Scientist: An arginine sits on a helix beside a patch of leucines on our target, an HPr family phosphocarrier protein from Paenibacillaceae. The binder facing it is a nanobody, numbered sequentially rather than by an antibody scheme.

The target is: MQKTYQVMSMSGIHARPAQKIAEVAQKYAEEVHLVKGGQMYNAKSLLMILSMGVRYKEEITVIATGEGSELIINEIGNLLCNK

The starting nanobody is: QVQLQESGGGLVQTGGSLRLSCKASGRIFGIELLAWSRQAPGKQREFVASIYTGDDDTYYSGSVKGRFTVSRDNAKETVYLQMNDLKPEDSAVYYCAAVETYYDDGERGTKIYWGRGTQVTVSS

Colleague: That arginine is the target's R16, and its leucines are L46, L47 and L50. Every structure and binding effect here comes from computation, not measurement.

Scientist: What is the expected outcome of the binder edit L33W?

Colleague: Probably greatly diminished binding. L33 in CDR1 rests against target L46, and with tryptophan no reliable pose emerges. The large ring may not fit.

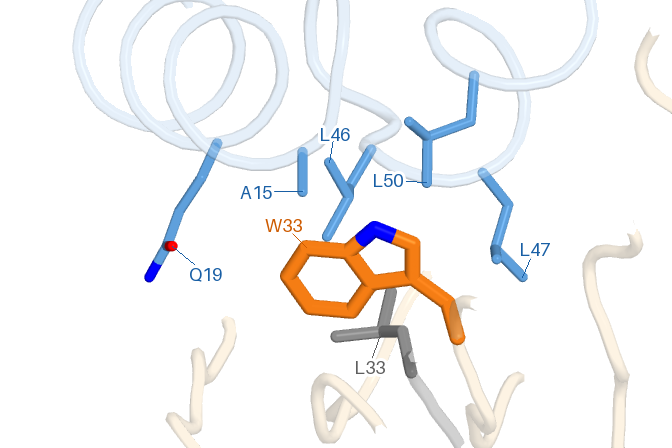
L33W, with the old side chain gray, the new one orange, and target A15, Q19, L46, L47 and L50 blue. Each close-up shows one of several predicted models, with close polar atoms joined by dashes; the text goes by what most predictions agree on, which may be fewer bonds.

Scientist: How would binding shift with Y59K?

Colleague: It would likely weaken sharply. This CDR2 tyrosine lies against target Q19, A22, E23, Q26 and L46, hydrogen bonding to Q26 and the A22 backbone. The lysine candidate cannot be placed confidently, perhaps because a flexible chain cannot replace that broad ring.

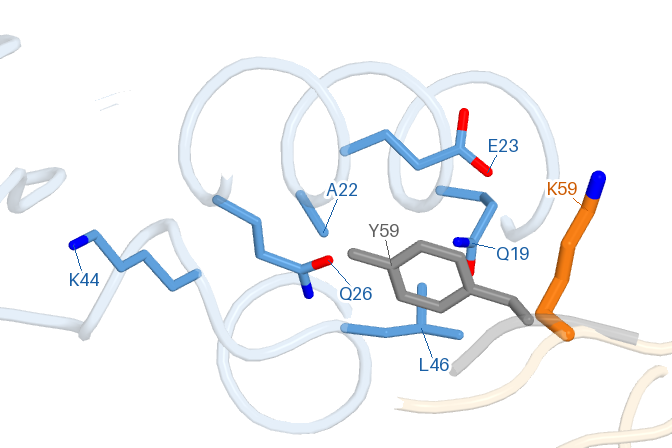
Y59K with target Q19, A22, E23, Q26 and L46.

Scientist: Should D57N bind worse than the incumbent, our best design so far?

Colleague: No, it should bind about the same. This CDR2 position trades a salt bridge with target R16 for a hydrogen bond to Q19, apparently an even exchange. A tie leaves the incumbent in place.

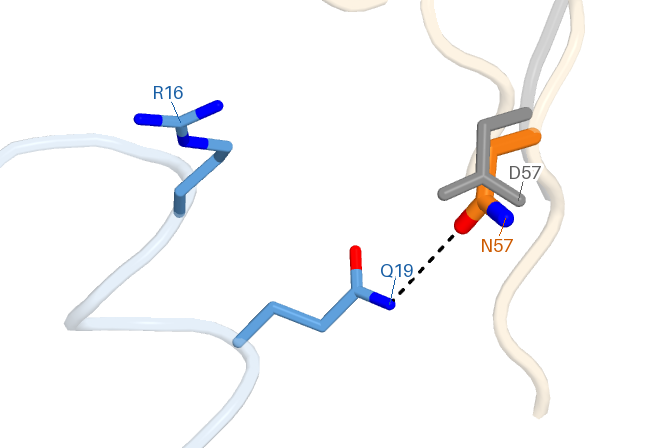
D57N with target R16 and Q19.

Scientist: If S50Y were made, would binding suffer?

Colleague: Yes, it is predicted to. S50 in CDR2 only grazes target L46, and tyrosine leaves the pose uncertain, suggesting little room for a ring.

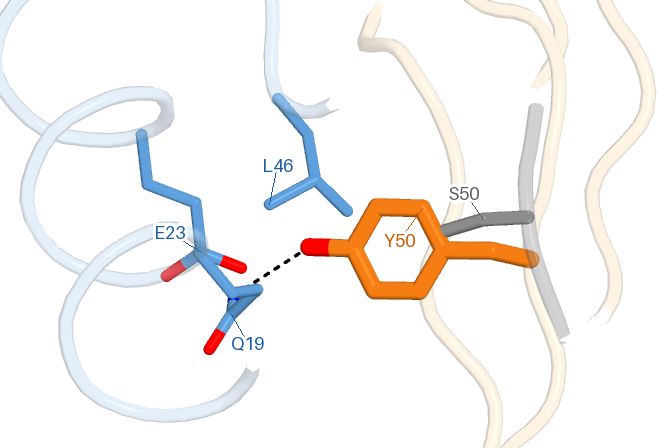
S50Y with target Q19, E23 and L46.

Scientist: How does Y59S look?

Colleague: Very poor; predicted binding deteriorates greatly, with no dependable pose. Serine keeps a hydroxyl, but presumably lacks the reach and surface that let tyrosine cover the target helix from Q19 to Q26.

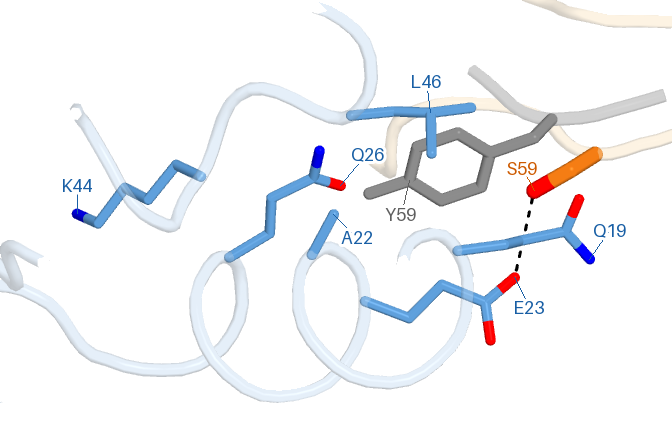
Y59S with target Q19, A22, E23, Q26 and L46.

Scientist: What should we expect from D57F?

Colleague: Probably diminished binding. Phenylalanine leans on target Q19 in place of the R16 salt bridge, and binder Y59 loses contact with target L46. Since neutral asparagine is tolerated, bulk or lost polarity is a likelier cause than lost charge.

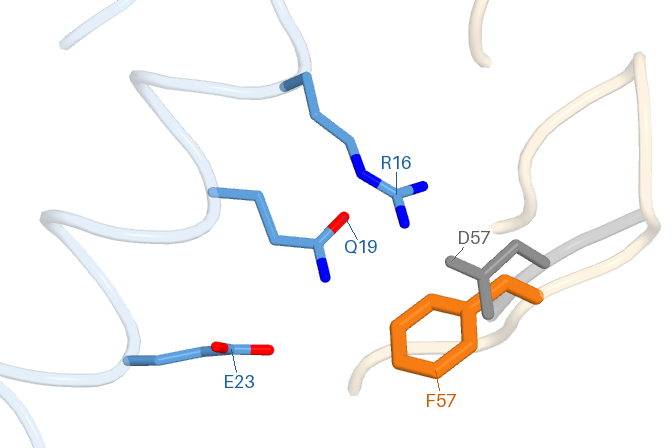
D57F with target R16, Q19 and E23.

Scientist: How would binding respond to E107S?

Colleague: It would probably not shift. The CDR3 glutamate forms a salt bridge with target R55, which serine hardly reaches, so that pairing seems dispensable.

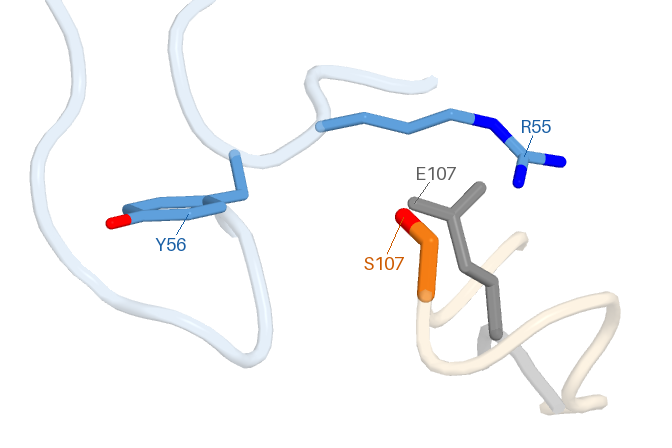
E107S with target R55 and Y56.

Scientist: Should the T101D candidate bind worse than the incumbent?

Colleague: No, it should bind better, and it becomes the incumbent. T101 in CDR3 has no lasting target contact, while aspartate brushes target H14 and A15. Binder R108 gains contact with target S11, and a backbone hydrogen bond to target Q26 passes from binder G62 to Y60. Binder Y52 loses its hydrogen bond to target Q19, and binder D57 its bridge to target R16. A negative charge may suit the start of the target helix, though these mixed changes give no clear explanation.

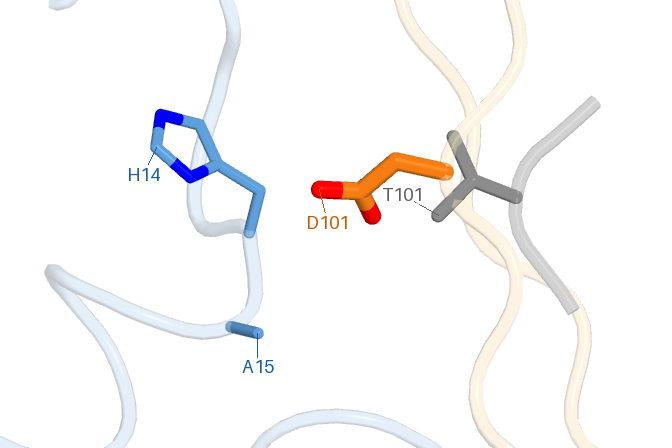
T101D with target H14 and A15.

Scientist: With T101D carried forward, would S50P hurt binding?

Colleague: Yes, modelled binding suffers. Proline sits more fully against target L46, and the bonds from binder Y52 and D57 to target Q19 and R16 return. However, D57 loses a hydrogen bond to target Q19, and binder Y59 loses its hold on target A22. Proline may distort the CDR2 backbone.

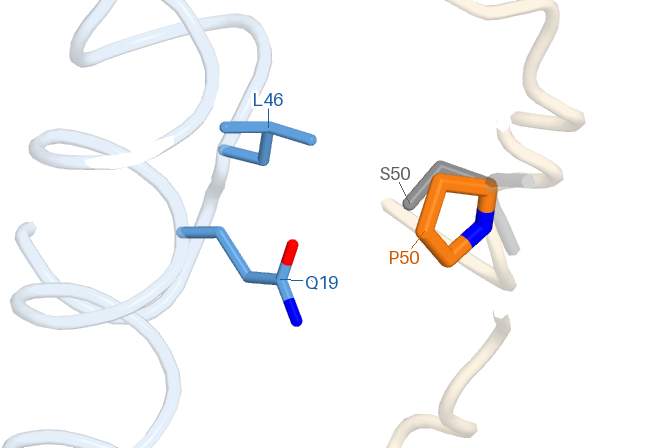
S50P with target Q19 and L46.

Scientist: How does T110P look for binding?

Colleague: Unremarkable, with predicted binding unchanged. In CDR3, proline firms up a faint contact with target L50, and binder D101 engages target H14 and the A15 backbone. Binder E32, E107 and R108 lose contacts with target A15, R55 and S11 respectively, possibly cancelling the gains.

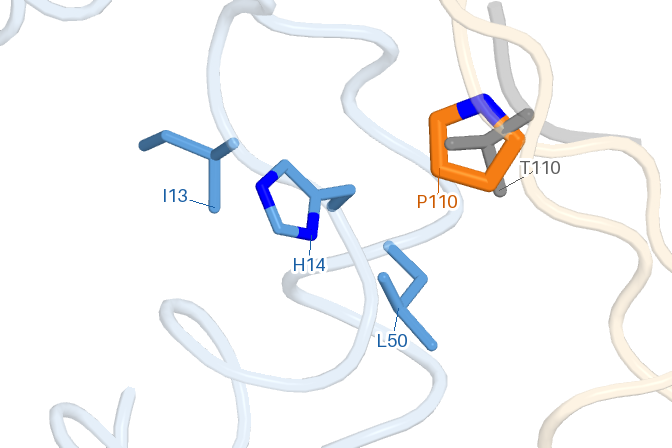
T110P with target I13, H14 and L50.

Scientist: What is the expected outcome of G54D?

Colleague: Probably unchanged binding. The CDR2 glycine makes no stable contact, whereas aspartate forms a salt bridge with target R16, as binder D57 now does too. Hydrogen bonds to target Q19 and Q26 swap partners, and binder Y59 loses one to the target's K44 backbone. Exposed salt bridges often barely repay the cost of shedding water, which may apply here.

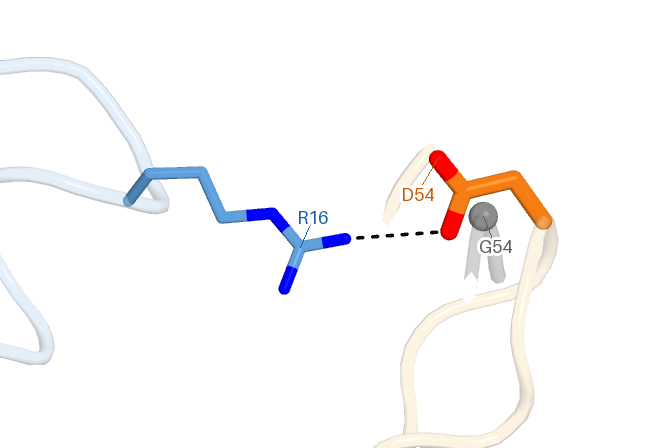
G54D with target R16.

Scientist: How would binding shift if the binder took on A35W?

Colleague: It would likely weaken drastically. The small CDR1 alanine nestles against target L47, and tryptophan yields no trustworthy pose, presumably because it holds the surfaces apart.

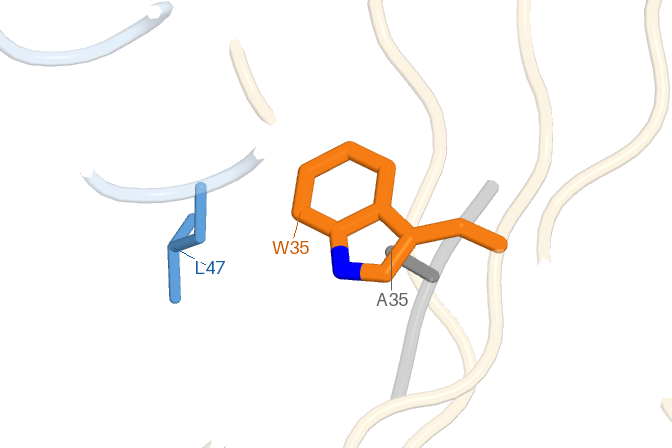
A35W with target L47.

Scientist: Should S50N bind worse than the incumbent?

Colleague: Yes, it is predicted to be worse. Where serine skims target L46, asparagine hydrogen bonds to Q19. Despite gains at binder Y52, D57 and I112, framework F47 comes away from target S45, L46 and L47. That lost packing plausibly outweighs the additions.

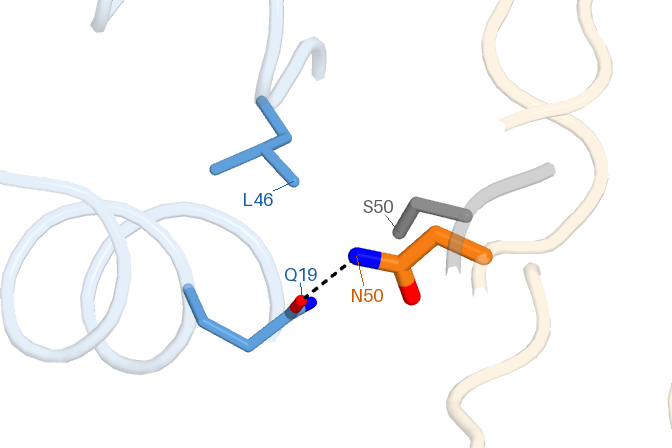
S50N with target Q19 and L46.

Scientist: Would binding suffer with D101L?

Colleague: Yes, it probably would. Leucine keeps a glancing contact with target H14 but not A15. Such light contacts explain little, though aspartate outdoing both threonine and leucine suggests that its charge helps.

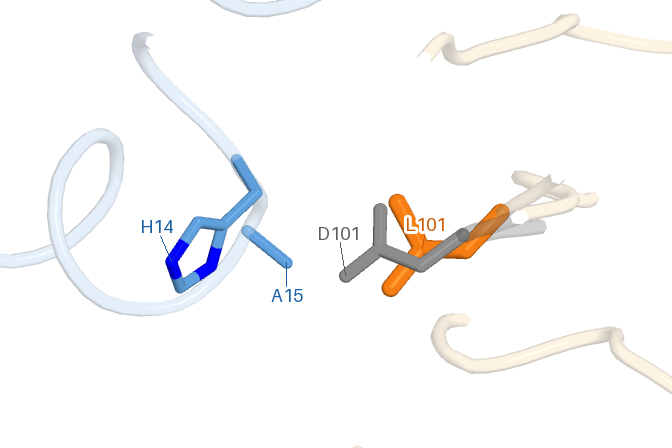
D101L with target H14 and A15.

Scientist: How does V99K look?

Colleague: Poor; computed binding deteriorates. V99 in CDR3 presses against target L50. With lysine the nanobody adopts a different pose, the new side chain meeting target I72 and forming a salt bridge with E75. The leucine patch probably disfavors a buried charge.

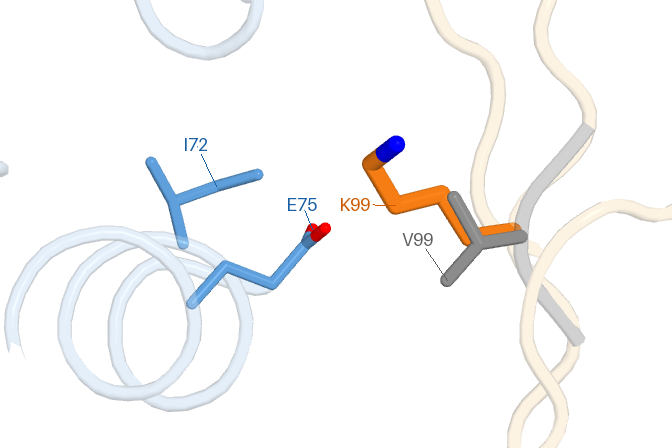
V99K with target I72 and E75, the old binder laid onto the new pose.

Scientist: What outcome is expected for R108I?

Colleague: Probably unchanged binding. R108 in CDR3 contacts target S11 and H14, and isoleucine retains only S11, while binder E32 loses target A15. Neither loss appears costly.

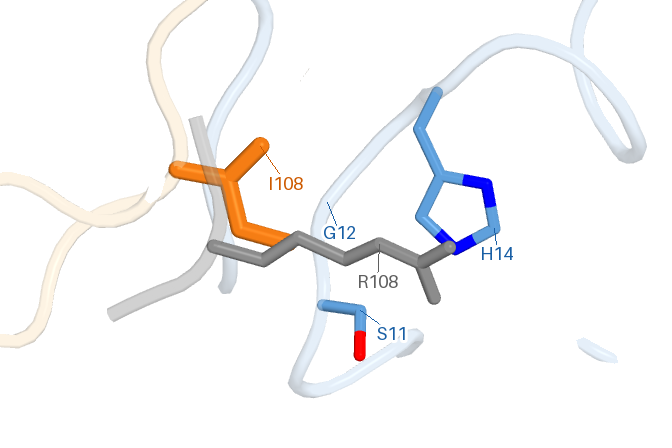
R108I with target S11, G12 and H14.

Scientist: How would R108S shift binding?

Colleague: It would probably stay level. Serine gives up target S11 and H14 for a marginal contact with R55, suggesting this binder position contributes little.

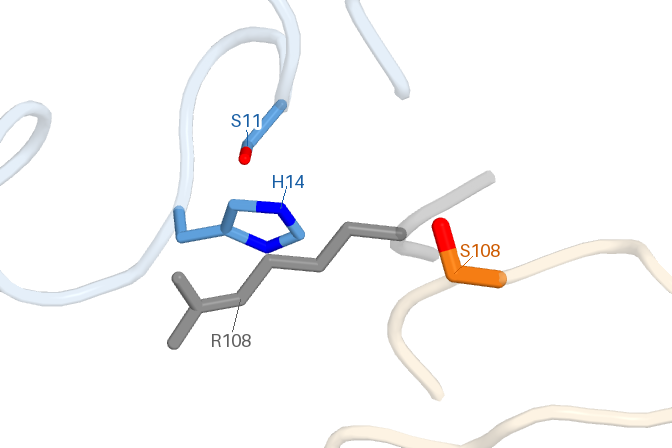
R108S with target S11 and H14.

Scientist: Should the Y52M candidate bind worse than the incumbent?

Colleague: No, it should bind far better, and it takes over as incumbent. The CDR2 tyrosine touches and hydrogen bonds to target R16. Methionine instead settles across target A15, R16 and Q19, and binder D57 regains its R16 salt bridge. A flexible, nonpolar chain may follow this helix more closely than a rigid ring.

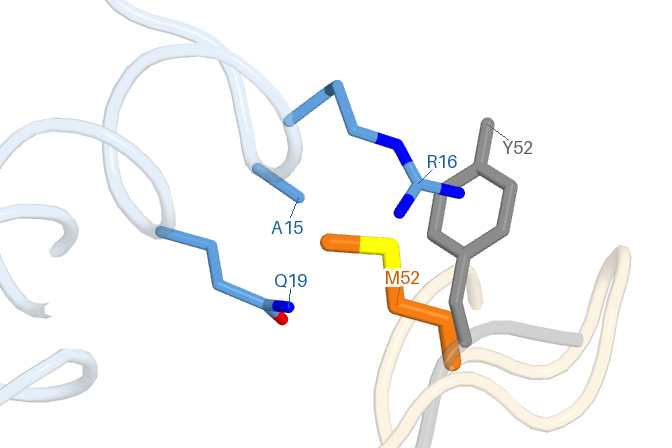
Y52M with target A15, R16 and Q19.

Scientist: If G54D were made with Y52M in place, would binding suffer?

Colleague: No, it is expected to hold steady. Aspartate again bridges to target R16 where glycine has no steady partner, and binder E32 gains a hydrogen bond to the target's A15 backbone. With binder D55 and D57 already pairing with R16, another acid may be redundant.

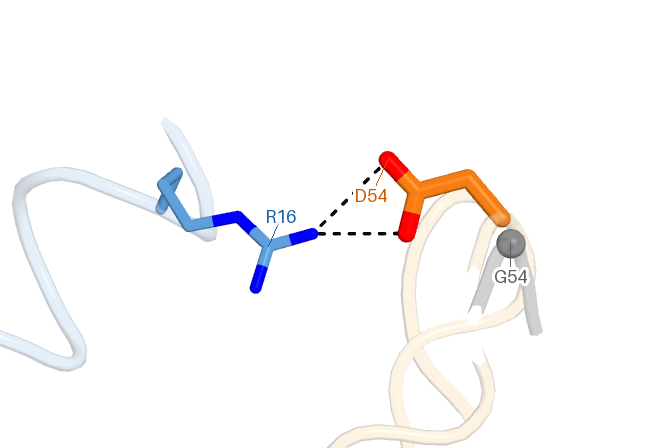
G54D with target R16.

Scientist: Which design is best overall?

Colleague: The one carrying T101D and Y52M. It is predicted to bind far better than the start, with a confidently modelled interface.

Its sequence is: QVQLQESGGGLVQTGGSLRLSCKASGRIFGIELLAWSRQAPGKQREFVASIMTGDDDTYYSGSVKGRFTVSRDNAKETVYLQMNDLKPEDSAVYYCAAVEDYYDDGERGTKIYWGRGTQVTVSS

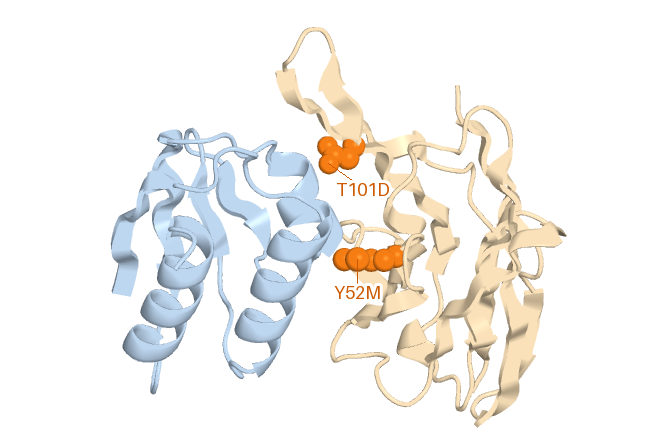
The final complex, with the target pale blue, the binder pale orange, and binder M52 and D101 as orange spheres.

Scientist: So what does this target want from a binder?

Colleague: The predictions favor a close, nonpolar cover for target L46, L47 and L50, supplied by binder L33, A35, F47, V99 and W114. Along the target helix from A15 to Q26, they favor methionine at binder position 52 and tyrosine at 59. Binder D55 and D57 complement target R16, though asparagine also serves at 57, and aspartate is preferred at binder 101, near target H14 and A15.

On the binder, they disfavor tryptophan at 33 or 35, phenylalanine at 57, lysine or serine at 59, lysine at 99 and leucine at 101. Small serine at 50 beats tyrosine, proline and asparagine. Positions 54, 107, 108 and 110 tolerate the edits tried without benefit, so an added contact alone is no assurance of stronger predicted binding.